Interviewer: A tryptophan sits on a strand of our target, a DUF7683 domain-containing protein, just before a glycine-rich loop. The binder is a helical minibinder of 90 residues.

The target sequence is MKIIRVLEVWEKGMEGGFVGTLPLSNELPLDFLYSLFAAEQDKPDPEMKLSYLLDEARLEALQPFVEQAVDFSQFDYILSAHGVPDYE

The starting design is SLYMDEKTYYKYVQAFRRAFRYNRKDIEKDKELLSLFEEADRAIDQKDYEKLVEVANKILVQLNKVGLTELVVVIKALKRATKIYMASLQ

A model of the two together, with the target as the first chain:
């Protein structure tokens, strides 16, 4: 099972829609990612498989792992993960 | 995609529930907002997805009214996922 991580991109505001996803680099260390959300781990998610709302600071911390420029002033972002089969 | 399986759908439910728990203190400052979040949570448990979409719309209005706009996106994401999942069950 390989985990693919993306940022869901949403236009801001009540009427703002889903725009698409931005891939996160597989170079993103899991322990770094987990540390960004440590305060939200009521029920631990050690593999970061759940979905997380991003604030501006966390989005900025993730920017080095996203090829596309992020823009918190125009969009909201949700960190998401999907499992894919490991066929190799 | 027009299809969503149950496992993927419940990631959006989890995001909603995490947002509710993490922001409980801010949400409970407005009793109507707290009641709507609790109603959404019950609709999830009852698998009443039409009700969940209706309640999500009310949450969005109330979030904007009280200025708790950082939560809007997680509710929009839940609403969209619920509509896709409803269609997937048919």

What kind of evidence do we have?

Designer: The structures and all effects on binding are computational predictions, not measurements.

Interviewer: The first step is R18F, in the binder's first helix. What happens?

Designer: Predicted binding is weaker. Arg18 hydrogen-bonds to the backbone of the target's Glu40 and rests against both Glu40 and Tyr52. Phenylalanine still touches Glu40, but loses the hydrogen bond and the tyrosine contact.

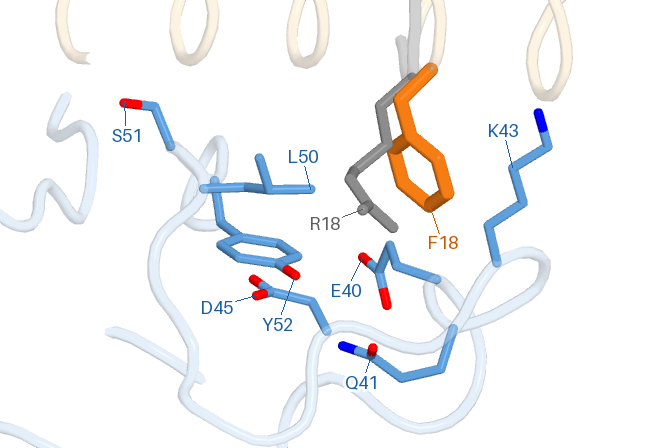
R18F, with the old side chain gray, the new one orange, and target residues including Glu40 and Tyr52 blue. Dashes in these pictures mark polar contacts in a single prediction; some don't hold up in repeat predictions, and the text doesn't count them.

Interviewer: And a small polar residue there, R18N?

Designer: That is predicted to be damaging. Asparagine only grazes the target's Glu40 and Tyr52, probably because it is too short to lie along them.

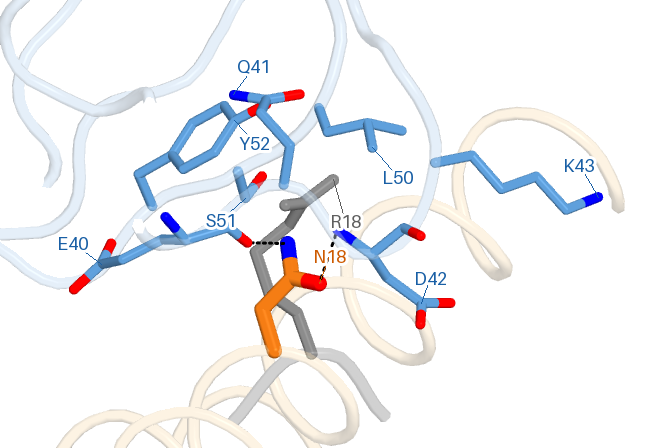
R18N beside the target's Glu40, Ser51 and Tyr52.

Interviewer: What about K76S, in the fourth helix?

Designer: It is expected to reduce affinity sharply. Lys76 lies against the target's Trp10 and Gly16 and hydrogen-bonds to the backbone of Glu11, Gly13 and Gly16. The serine variant has no reliable modelled structure, but so short a side chain presumably cannot reach those carbonyls.

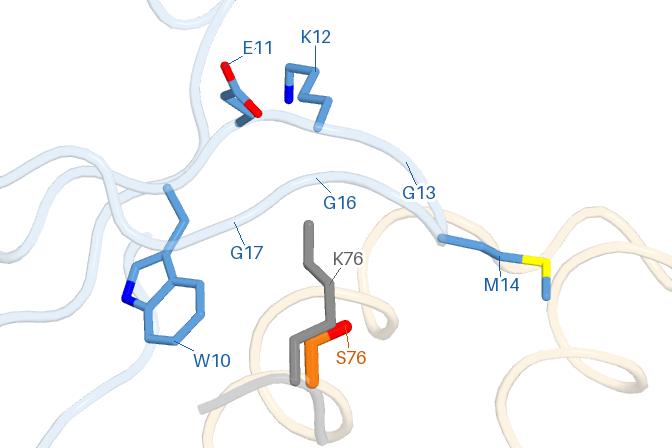
K76S with the target's Trp10, Glu11, Gly13 and Gly16.

Interviewer: How does V61M fare, in the third helix?

Designer: It is predicted to be tolerated, without a gain. Either side chain contacts the target's Met14, and the longer one finds no further partner.

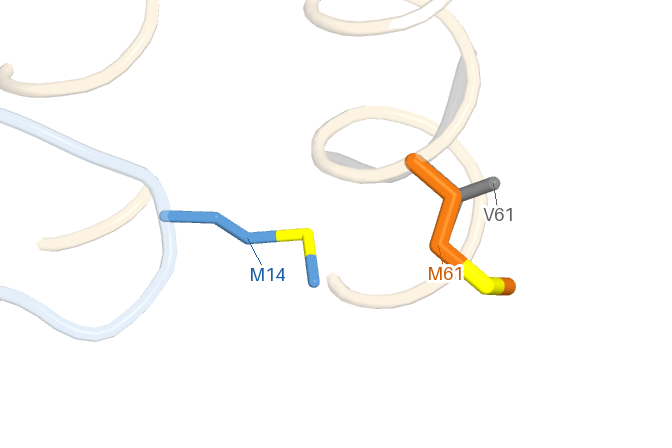
V61M next to the target's Met14.

Interviewer: What does R18M do?

Designer: Predicted binding is about the same. Methionine gives up the hydrogen bond but touches the target's Glu40, Leu50 and Tyr52, suggesting that a long, flexible chain can substitute through packing alone. The starting design remains the best design so far.

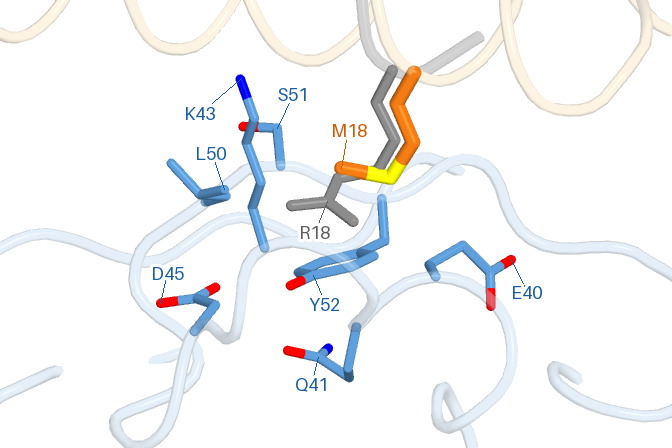
R18M among the target's Glu40, Leu50 and Tyr52.

Interviewer: And V72F, in the fourth helix?

Designer: This mutation is expected to enhance affinity. Valine hardly reaches the target's Gly13 and Met14, whereas phenylalanine settles against both. Glycine leaves the loop backbone accessible, which may suit a broad ring. V72F is carried forward.

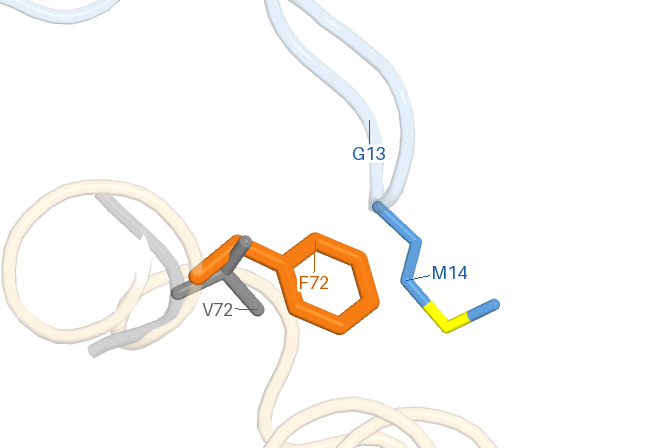
V72F beside the target's Gly13 and Met14.

Interviewer: With Phe72 in place, what does R18N do?

Designer: Predicted binding is weaker. Here Arg18 contacts the target's Glu40, Leu50 and Tyr52 and hydrogen-bonds to the backbone of Ser51. Asparagine merely brushes Leu50, and a contact gained between that leucine and the binder's Gln14 apparently does not compensate.

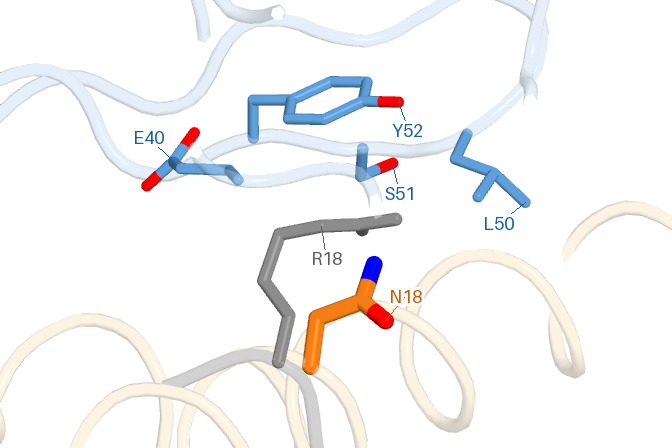
R18N with the target's Glu40, Leu50, Ser51 and Tyr52.

Interviewer: What about a hydrophobic replacement, K76I?

Designer: It is predicted to be damaging. Isoleucine keeps contact with the target's Trp10 and Gly16 and adds Met14, but its side chain cannot donate hydrogen bonds. Lysine's bonds to the target backbone seem to matter more than the added packing.

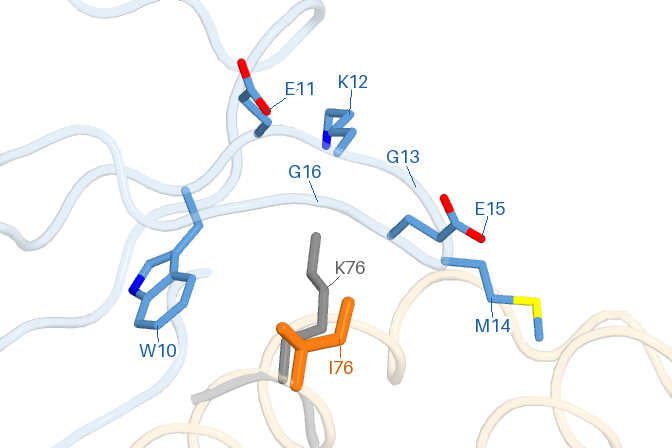
K76I near the target's Trp10, Met14 and Gly16.

Interviewer: And V73M, on the same helix?

Designer: Predicted binding is far weaker. Val73 nestles among the target's Trp10, Leu53, Asp76 and Ile78. Methionine may be too long for that space, though the variant cannot be placed with enough confidence to tell.

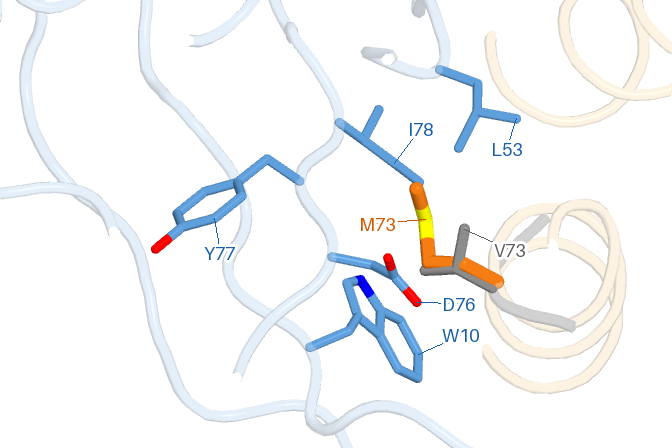
V73M among the target's Trp10, Leu53, Asp76 and Ile78.

Interviewer: One helical turn along, how does A77L do?

Designer: It is predicted to be neutral. Leucine keeps alanine's contact with the target's Trp10 and reaches Ile78, while the binder's Lys11 meets the target's Leu50. The extra contacts bring no evident benefit, so alanine stays.

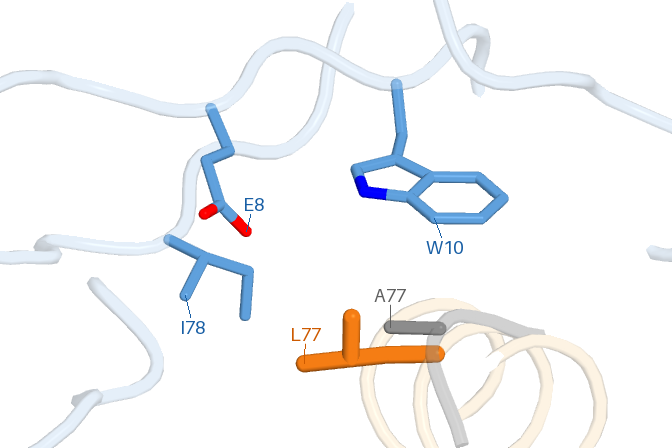
A77L with the target's Glu8, Trp10 and Ile78.

Interviewer: What happens with F72M?

Designer: Expected affinity hardly changes. Methionine covers the target's Gly13 and Met14 as phenylalanine does, so reach may matter more than aromaticity. The best design so far keeps Phe72.

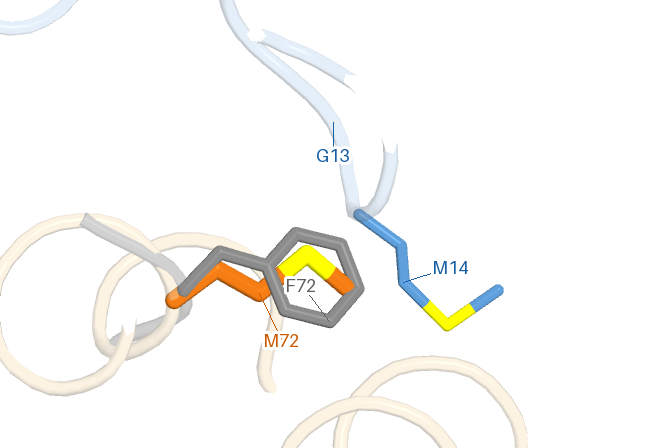
F72M beside the target's Gly13 and Met14.

Interviewer: Back in the first helix, what about Y22I?

Designer: That step is predicted to be advantageous. Tyrosine touches the target's Ala39 and Glu40 and hydrogen-bonds to their backbone, while isoleucine simply leans on Glu40. However, the binder's Arg21 gains a hydrogen bond to the Glu40 backbone, and its Lys11 gains contact with the target's Lys49, so the benefit may be indirect. Y22I is carried forward with V72F.

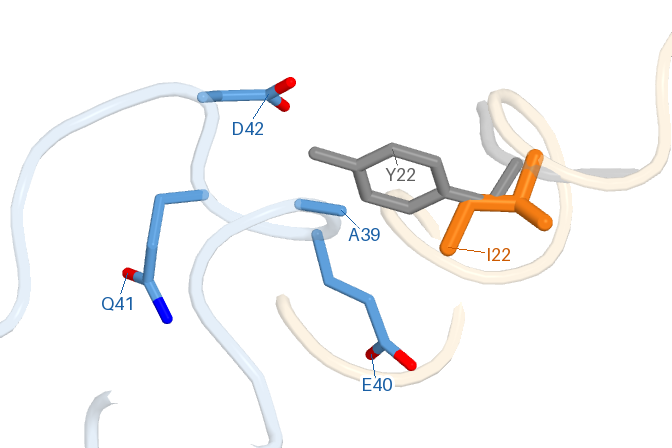
Y22I alongside the target's Ala39, Glu40 and Asp42.

Interviewer: And A15R, in the same helix?

Designer: It is expected to reduce affinity. Ala15 touches the target's Ser51. Arginine adds a hydrogen bond there, a salt bridge to Glu8 and contact with Ile78, and the binder's Arg18 gains a bond to the target's Glu40 backbone. But the binder's Lys11 loses its packing and backbone hydrogen bond with the target's Lys49, and the binder's Tyr12 no longer rests against Glu8. Disturbing these neighbours, or partly burying a charge, may outweigh the gains.

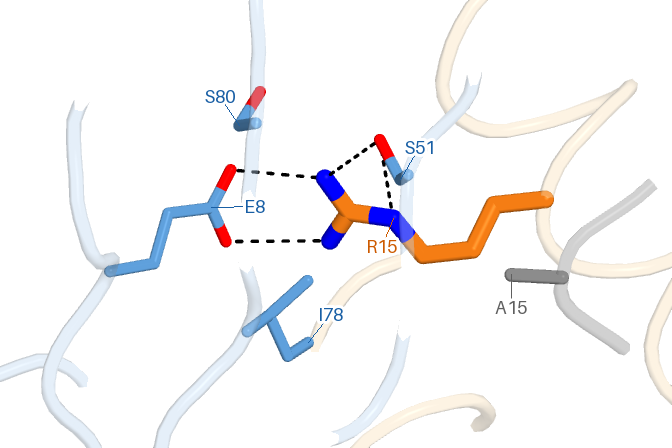
A15R with the target's Glu8, Ser51 and Ile78.

Interviewer: What does adding a hydroxyl with F72Y do?

Designer: It is predicted to be tolerated. The ring still lies over the target's Gly13 and Met14, although the binder's Asn64 loses contact with that methionine. The hydroxyl offers no apparent advantage, and Phe72 stays.

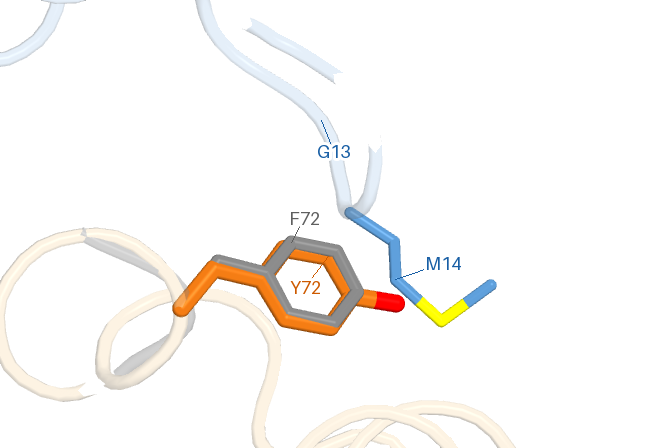
F72Y next to the target's Gly13 and Met14.

Interviewer: How does R18N fare now that Ile22 is present?

Designer: Predicted binding is essentially unchanged. Arginine contacts the target's Glu40 and Tyr52 and bonds to the Ser51 backbone, whereas asparagine only skims Glu40, Asp42 and Tyr52. These contacts do not explain why the mutation is tolerated here but damaging in the designs with Tyr22.

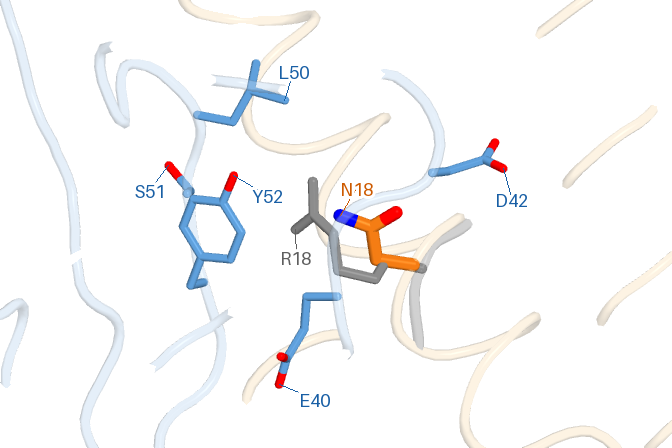
R18N near the target's Glu40, Asp42 and Tyr52.

Interviewer: And R18H?

Designer: No real change in affinity is expected. Histidine stays against the target's Glu40 and Tyr52 and hydrogen-bonds to the backbone of Glu40 instead of Ser51. The binder's Arg21 also gains a bond to the target's Ala39 backbone. It looks like an even trade, and Arg18 is retained.

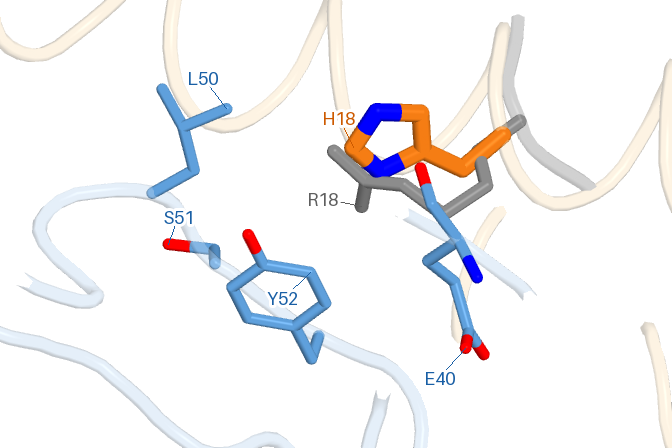
R18H with the target's Glu40, Ser51 and Tyr52.

Interviewer: What about a charge in the third helix, V61K?

Designer: It is predicted to be neutral and is not kept. In this design, neither side chain makes much contact with the target's Met14. The binder's Lys7 comes near the like-charged Lys49 of the target, without apparent cost.

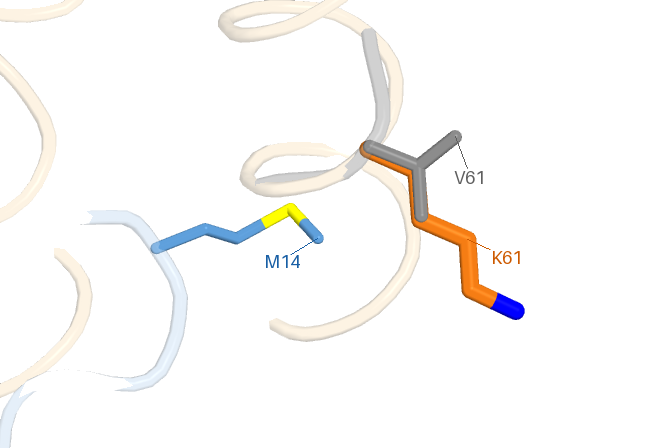
V61K near the target's Met14.

Interviewer: What does A15L do in the first helix?

Designer: Predicted binding is stronger. Where alanine touches the target's Ser51, leucine reaches Tyr52, Leu53 and Ile78, a largely nonpolar patch that plausibly suits it better than a charged arginine. Contact with Leu53 also passes from the binder's Val73 to Val74. The mutation is kept.

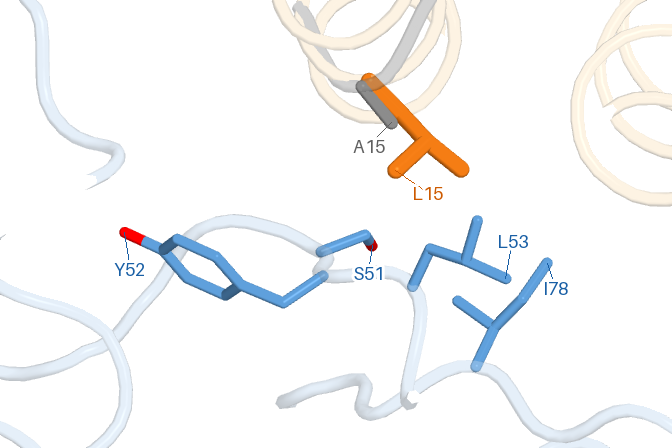
A15L among the target's Ser51, Tyr52, Leu53 and Ile78.

Interviewer: Which design ranks best overall?

Designer: The one carrying A15L/Y22I/V72F. Its predicted binding is far stronger than that of the starting design, and its interface is modelled with confidence.

Its sequence is SLYMDEKTYYKYVQLFRRAFRINRKDIEKDKELLSLFEEADRAIDQKDYEKLVEVANKILVQLNKVGLTELFVVIKALKRATKIYMASLQ

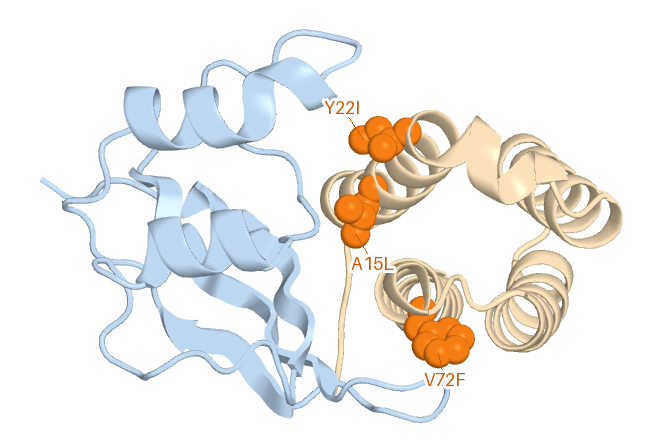
The whole final complex, with the target pale blue, the binder pale orange and the side chains changed by A15L/Y22I/V72F as orange spheres.

Interviewer: So what does this target want from a binder?

Designer: The predictions favor a fourth helix fitted around the target's Trp10 and the loop after it. On the binder, that means a compact valine at 73, a lysine at 76 to hydrogen-bond to the target backbone, and a large side chain at 72, whether phenylalanine, methionine or tyrosine. The binder's Ala77 and Arg80 complete the packing around the tryptophan.

In the first helix, they favor leucine at 15 for the target's nonpolar patch and isoleucine over tyrosine at 22. Polar contacts flank these, including the binder's Tyr12 with the target's Glu8 and the binder's Arg21 with the target's Asp42, though no mutation tests those directly. Position 18 suits side chains that reach both Glu40 and Tyr52 of the target, as arginine, methionine and histidine do, but it appears less demanding once Ile22 is present.

Extra bulk at binder positions 61 and 77 brings no predicted gain. The changes to avoid are replacing Lys76, putting methionine at 73 or arginine at 15, and using phenylalanine or asparagine at 18 alongside Tyr22.